The target is antibiotic biosynthesis monooxygenase from Paracoccaceae: MRTVTLSGFLIARSLEEADRIAALLPAHAASTRAEPGCLSFEVWRSQADPVRFAVREVFADRAAFDRHQEALAASPWGRATSGVPRDYRITEGLAPAVLRGPVRPRERE

The starting nanobody, numbered sequentially along the chain: DVQLVESGGGLVQPGGSLRLSCAASGFTLGDYDMSWFRQAPGKEREFIGAIGWNSDSKYYAVSEKGRFTISRDNSKNTLYLQMNSLRPEDTAVYYCAAKRGIIGFLSSESYDYWGQGTLVTVSS

A model of the two together, with the target as the first chain:
Amino acid sequence: MRTVTLSGFLIARSLEEADRIAALLPAHAASTRAEPGCLSFEVWRSQADPVRFAVREVFADRAAFDRHQEALAASPWGRATSGVPRDYRITEGLAPAVLRGPVRPRERE
Amino acid sequence: DVQLVESGGGLVQPGGSLRLSCAASGFTLGDYDMSWFRQAPGKEREFIGAIGWNSDSKYYAVSEKGRFTISRDNSKNTLYLQMNSLRPEDTAVYYCAAKRGIIGFLSSESYDYWGQGTLVTVSS
Repeated sequence: MRTVTLSGFLIARSLEEADRIAALLPAHAASTRAEPGCLSFEVWRSQADPVRFAVREVFADRAAFDRHQEALAASPWGRATSGVPRDYRITEGLAPAVLRGPVRPRERE
Repeated sequence: DVQLVESGGGLVQPGGSLRLSCAASGFTLGDYDMSWFRQAPGKEREFIGAIGWNSDSKYYAVSEKGRFTISRDNSKNTLYLQMNSLRPEDTAVYYCAAKRGIIGFLSSESYDYWGQGTLVTVSS
């Protein structure tokens, strides 16, 4: 199985928006970590730049990642952050903390 | 009648840059989540990056290592891919694609509309 790793930043458009997002974060993190297939979920608010939230997520496979995206869209966190810019990088394969070592899904025409 | 048309491909030397364009017709590009994929000879179609319709949120495959920037100009109904520091392994046909919603954006089968592709060749 190929893990899905996502890392990067969520960048609130104002400090007021960042405060609202931060208030929802504990419940969101708890719910996400409880999802089947969530291997790691970390979000930190930068002290030096409080509108920025560093994000790192690891899911067991693409199906788990997709289920998380569905749950996110329906969640208070997802609604509060839907318009907030993200700058994310995504890797499919063994998690970075595990030895590197292998699809993008099969193509159909 | 929906259409996506890619352009801007061509032959480029290693280390060079190209900007690909994807012009949309028959729909408003800004209402869709848009993505770039590529397919090298003998390889499966590979996710490159996506941009969300409502926030300019950007998602990049780590394989490009920060060399590519996805953007769009809603007034021109056009999606862009800026590719810098090109390498021979970037040689592929590049496709733009559109879907409603970001769920499943890594999976090519989730996309409703596809362009015909534009060939990028990086010769070593």

All structures and binding outcomes here were estimated computationally, and none has been measured.

Following S57R, the nanobody was predicted to bind far more weakly. Its Ser57, in CDR2, had hydrogen-bonded to the backbone of target Val84 and Arg86, and with arginine no reliable complex emerged. A long, positive side chain probably fit poorly so close to that backbone and to Arg86.

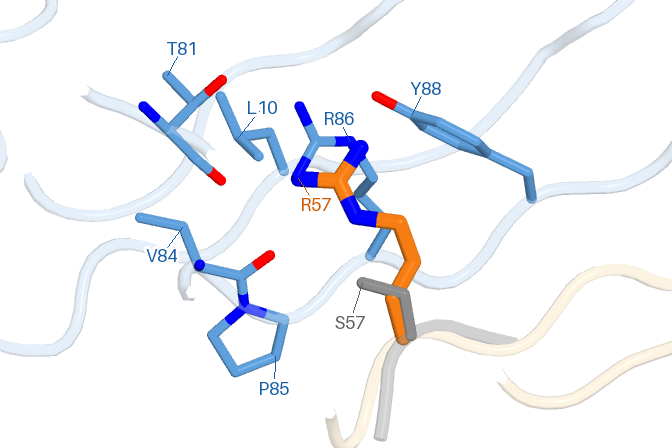
S57R overlaid on the earlier pose near target Val84 and Arg86, with the old side chain gray, the new one orange and the target blue. Dashes in these pictures mark polar contacts in a single prediction; the discussion ignores those that don't recur across predictions.

What S57F/K58Y/I103Y/L106K did, basically, was sharply reduce predicted binding, leaving no trustworthy pose. It removed the binder's Ser57 hydroxyl and put a charge in place of Leu106, which had rested against target Arg62, Phe65 and Ile90. Either could have hurt, but the changes were not separated.

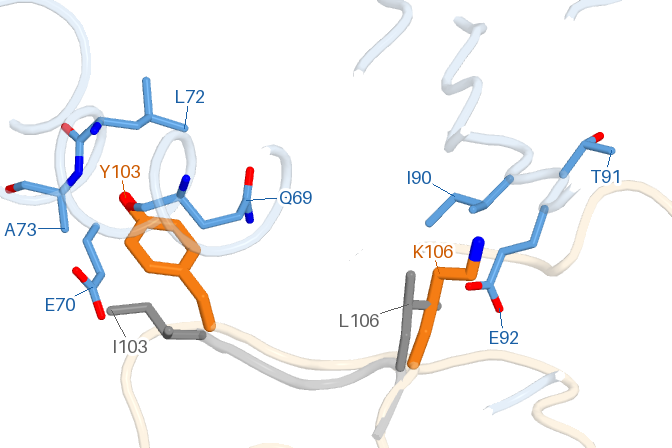
I103Y and L106K overlaid on the earlier pose, near target Gln69, Glu70 and Ile90.

With G104K, the modelled association seemed to improve. Gly104 in CDR3 had only grazed target Asp66, whereas lysine packed against it, plausibly helped by their opposite charges. Binder Ile103 lost its contact with target Gln69, but this mutant became the working design.

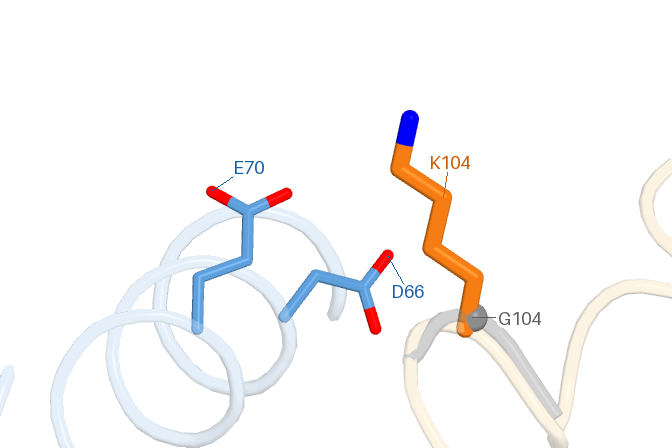
G104K beside target Asp66 and Glu70.

The K58R/Y59F/K104I/L106K mutant, built from that design, was by far the weaker predicted binder and could not be placed reliably. It gave up the new lysine beside target Asp66 and again charged binder position 106, which probably suited the hydrophobic Phe65 and Ile90 of the target poorly.

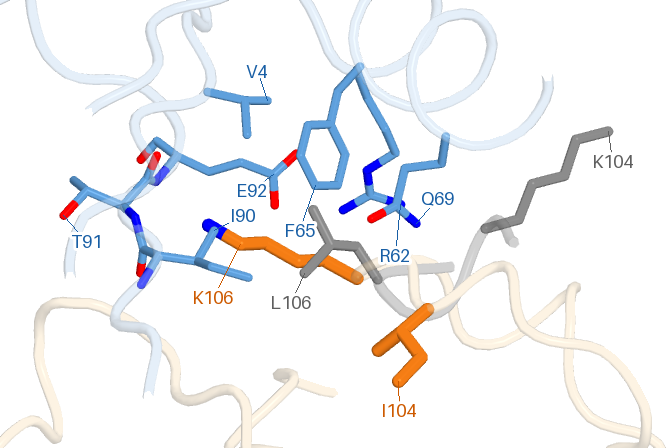
L106K and K104I overlaid on the earlier pose, near target Arg62, Phe65 and Ile90.

Following G30D, computed binding was weaker. Neither residue at this CDR1 position made steady contact with the target. Elsewhere, binder Glu64 lost a salt bridge to target Arg89 and binder Ser107 lost its hydrogen bond to target Arg62, suggesting an indirect effect.

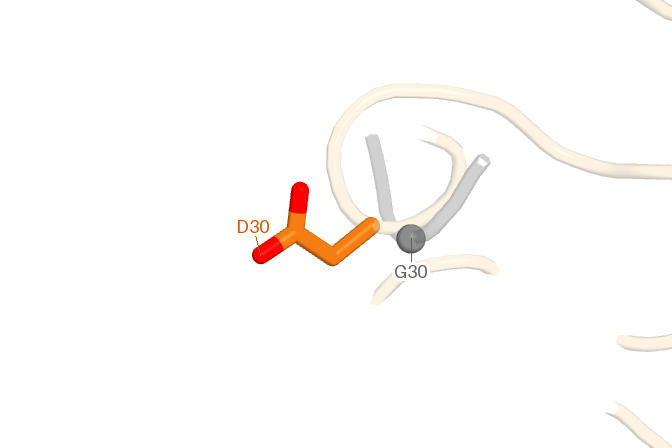
G30D, with no target residue close enough to draw.

What K58N/I102Y/I103T/K104T did was cut predicted binding severely, with no dependable pose to inspect. Binder Ile103 and Lys104 had leaned on Glu70 and Asp66 of the target helix. Shorter threonines may have failed to reach them, though the other changes could also have been responsible.

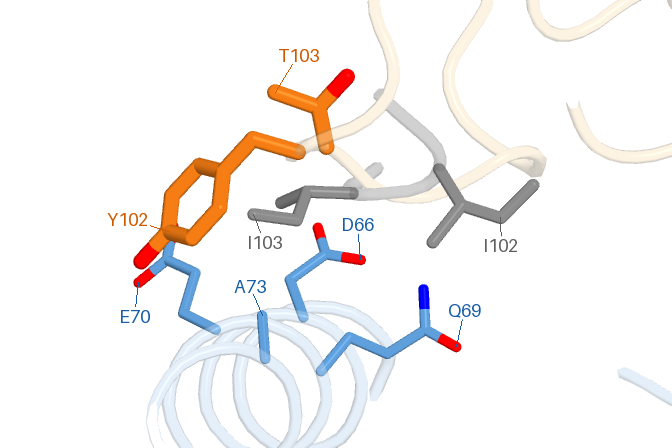
I102Y and I103T overlaid on the earlier pose, near target Asp66, Gln69 and Glu70.

With D33V/N54R/D56N/I102L, the predicted association improved, and this became the working design. The contacts did not explain why. Binder Arg54 lost the hydrogen bond Asn54 had made to the backbone of target Ser82, and position 33 still had no steady contact. Binder positions 56 and 102 only brushed target Arg86 and Gln69, respectively, as before. No single change could be credited.

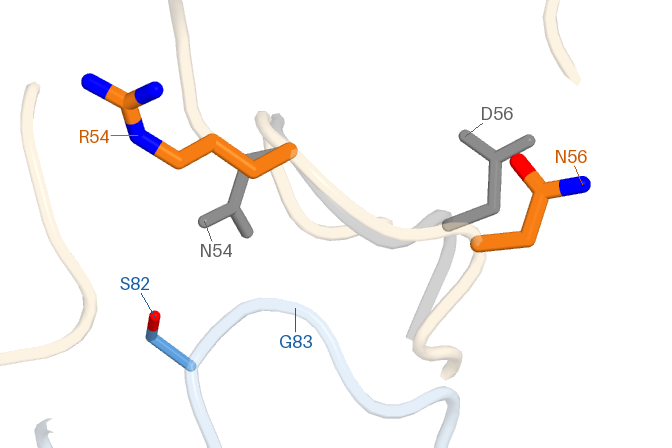
N54R and D56N near target Ser82 and Gly83.

The R100K mutant was built on this new background and was predicted to be neither stronger nor weaker. It kept the positive charge at a CDR3 position with no lasting target contact before or after. Arg100 stayed.

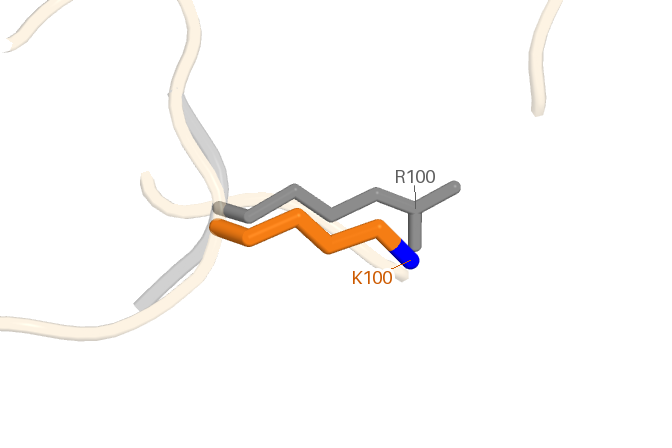
R100K, with no target residue within drawing range.

Following G52I, the nanobody was expected to bind more strongly, and the change was carried forward. Neither glycine nor isoleucine at this CDR2 position engaged the target steadily, but binder Tyr59 now reached target Leu6 as well as Tyr88 and Ile90. The added bulk may have supported the binding surface from behind.

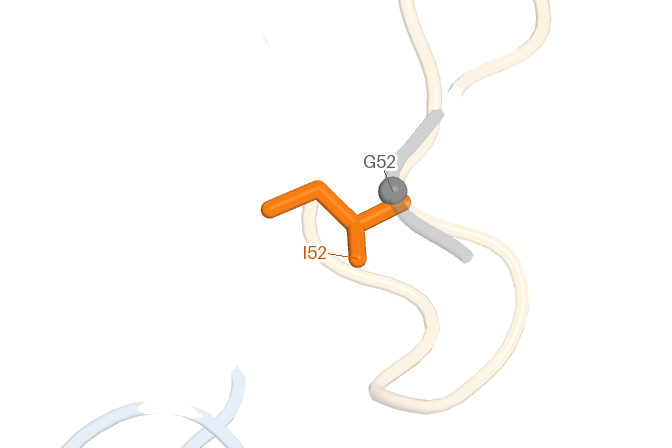
G52I, with no target residue near enough to show.

What L106I did was reduce modelled binding. Leu106 in CDR3 had touched target Arg62, Phe65 and Ile90, and isoleucine lost the Ile90 contact. The two side chains are similar in size and hydrophobicity, so shape was the likely cause: isoleucine branches closer to the backbone.

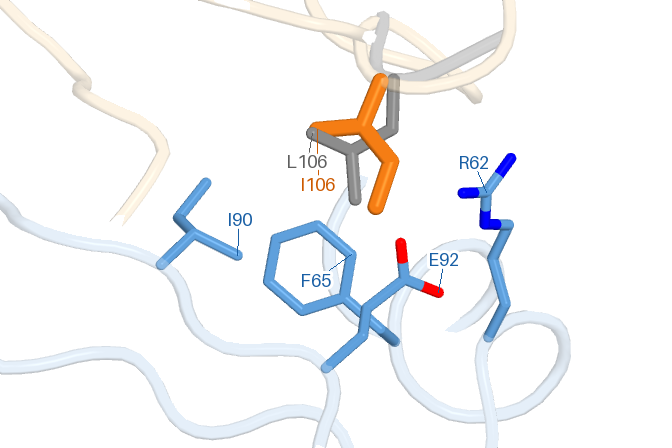
L106I among target Arg62, Phe65, Ile90 and Glu92.

With G30D, now made in the updated working design, the predicted association seemed to hold. The position still had no stable contact with the target, and glycine was kept. The earlier penalty apparently depended on the surrounding sequence.

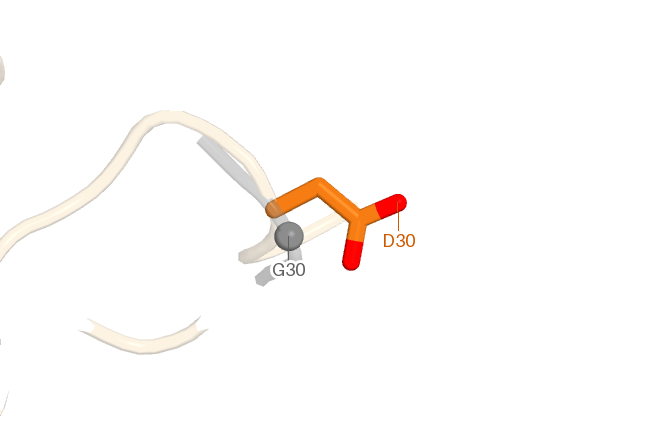
G30D in the later background, with no target residue close enough to draw.

The F105M mutant came out as a weaker predicted binder than the working design. Phe105 in CDR3 had nestled against target Phe65, Gln69 and Ile90, while methionine only skimmed Gln69. A flexible chain presumably could not cover this patch as the broad aromatic ring had.

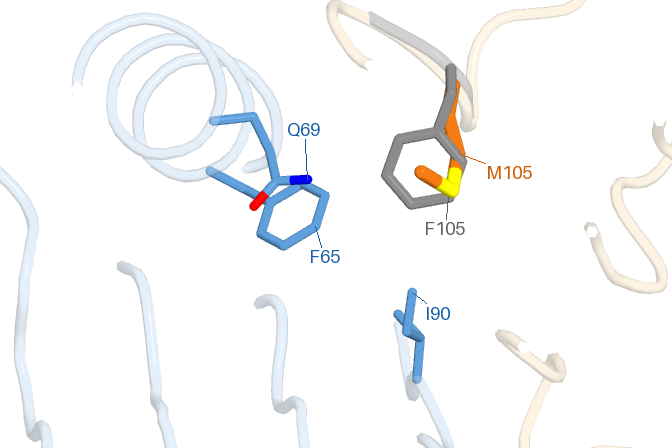
F105M beside target Phe65, Gln69 and Ile90.

Following K58G/K104L/F105Y/S107G, computed binding was far weaker. Binder Gly58 kept the backbone hydrogen bonds to target Arg86 and Tyr88, but the CDR3 contacts were rearranged. Tyr105 left the patch Phe105 had occupied, lying against target Asp66 and hydrogen-bonding to Glu70. Binder Leu104 met target Phe65 and Gln69 instead of Asp66, and binder Gly107 lost serine's hydrogen bond to target Arg62. The new contacts, including binder Leu106 with target Val4, apparently did not compensate.

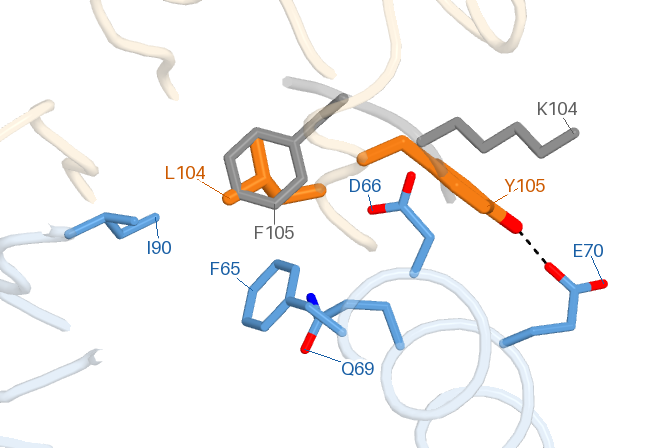
F105Y and K104L near target Phe65, Asp66, Gln69 and Glu70.

What G30N/S57N/I103R/Y111Q did was greatly reduce predicted binding, and no credible complex was found. Binder positions 30 and 111 had lacked steady target contacts. That made the loss of Ser57 on the target backbone, or of Ile103 against target Glu70, the likelier cause, although neither change was isolated.

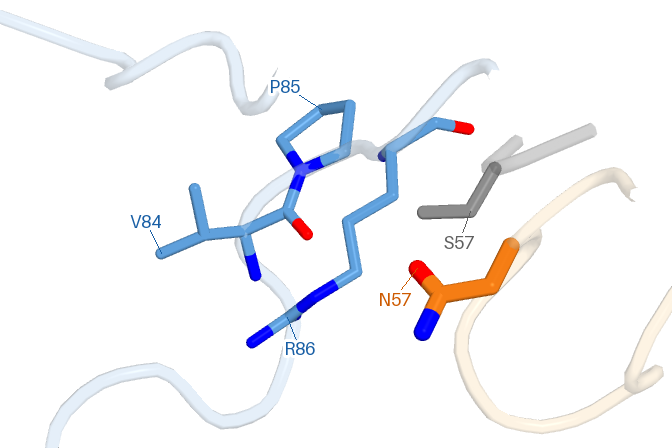
S57N near target Val84, Pro85 and Arg86.

With S57E, the modelled association deteriorated badly, again without a reliable pose. Glutamate might have looked like a partner for target Arg86, but both charges had now failed as single changes. This suggested that what mattered was serine's small size and its hydrogen bonding to the target backbone.

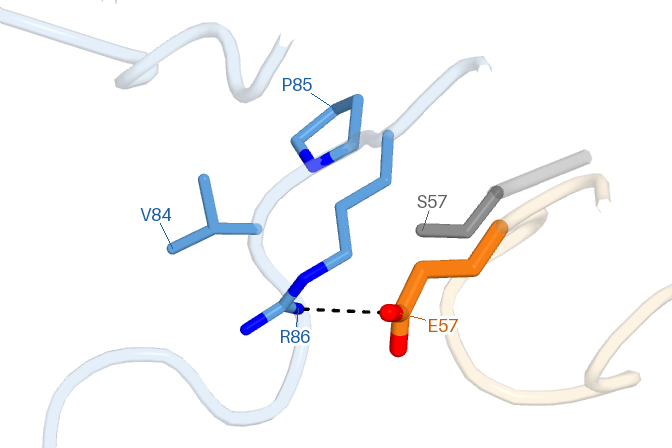
S57E near target Val84, Pro85 and Arg86.

The K104G mutant, a reversion built from the working design, was the weaker binder in the prediction. Glycine hardly reached target Asp66, and binder Phe105 lost its contact with target Gln69 while binder Ile103 regained its own. Lysine was therefore favored over glycine in both backgrounds tested, and it stayed.

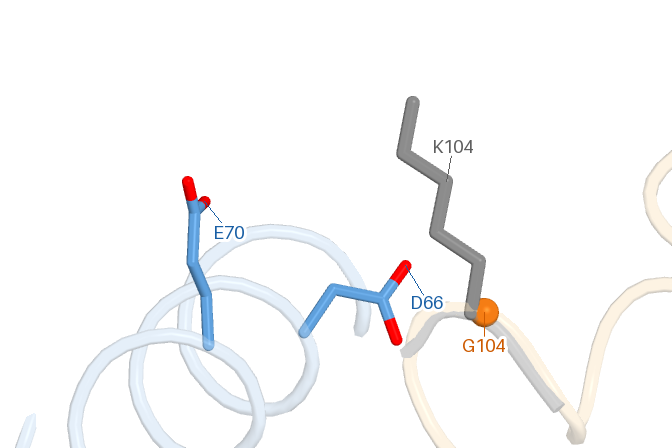
K104G beside target Asp66 and Glu70.

The best design overall carried D33V/G52I/N54R/D56N/I102L/G104K. It had a confidently modelled interface and was predicted to bind far better than the start.

Its sequence: DVQLVESGGGLVQPGGSLRLSCAASGFTLGDYVMSWFRQAPGKEREFIGAIIWRSNSKYYAVSEKGRFTISRDNSKNTLYLQMNSLRPEDTAVYYCAAKRGLIKFLSSESYDYWGQGTLVTVSS

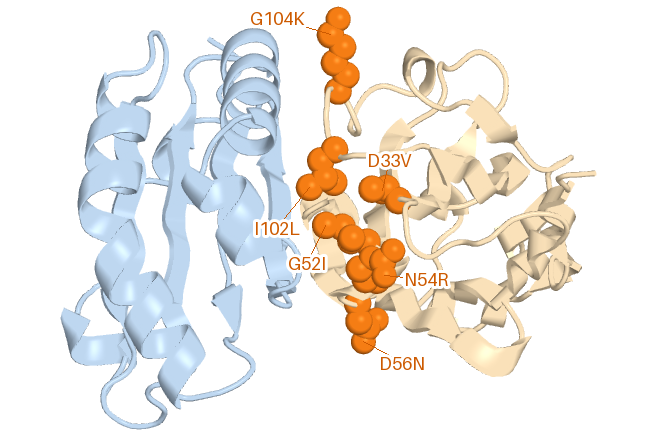
The whole final complex, with the target pale blue, the binder pale orange and side chains that differ from the start as orange spheres.

For this target, the predictions favored a binder that paired with the Arg86 to Ile90 strand and also covered the neighboring helix. Binder Lys58, Tyr60 and Val62 supplied the backbone pairing, while Tyr59 lay against target Leu6, Tyr88 and Ile90, apparently with indirect help from binder Ile52. At binder position 57 they favored the small hydroxyl side chain of serine, since every mutant with something larger there fared far worse.

In CDR3, they favored an aromatic Phe105 and an aliphatic Leu106 over target Phe65 and Ile90, with a positive Lys104 beside target Asp66. Binder Ile103 on target Glu70 and binder Ser107 on target Arg62 were retained, though neither was changed alone. The things to avoid were bulk or charge at binder position 57, glycine at 104, and even mild-looking replacements at 105 and 106.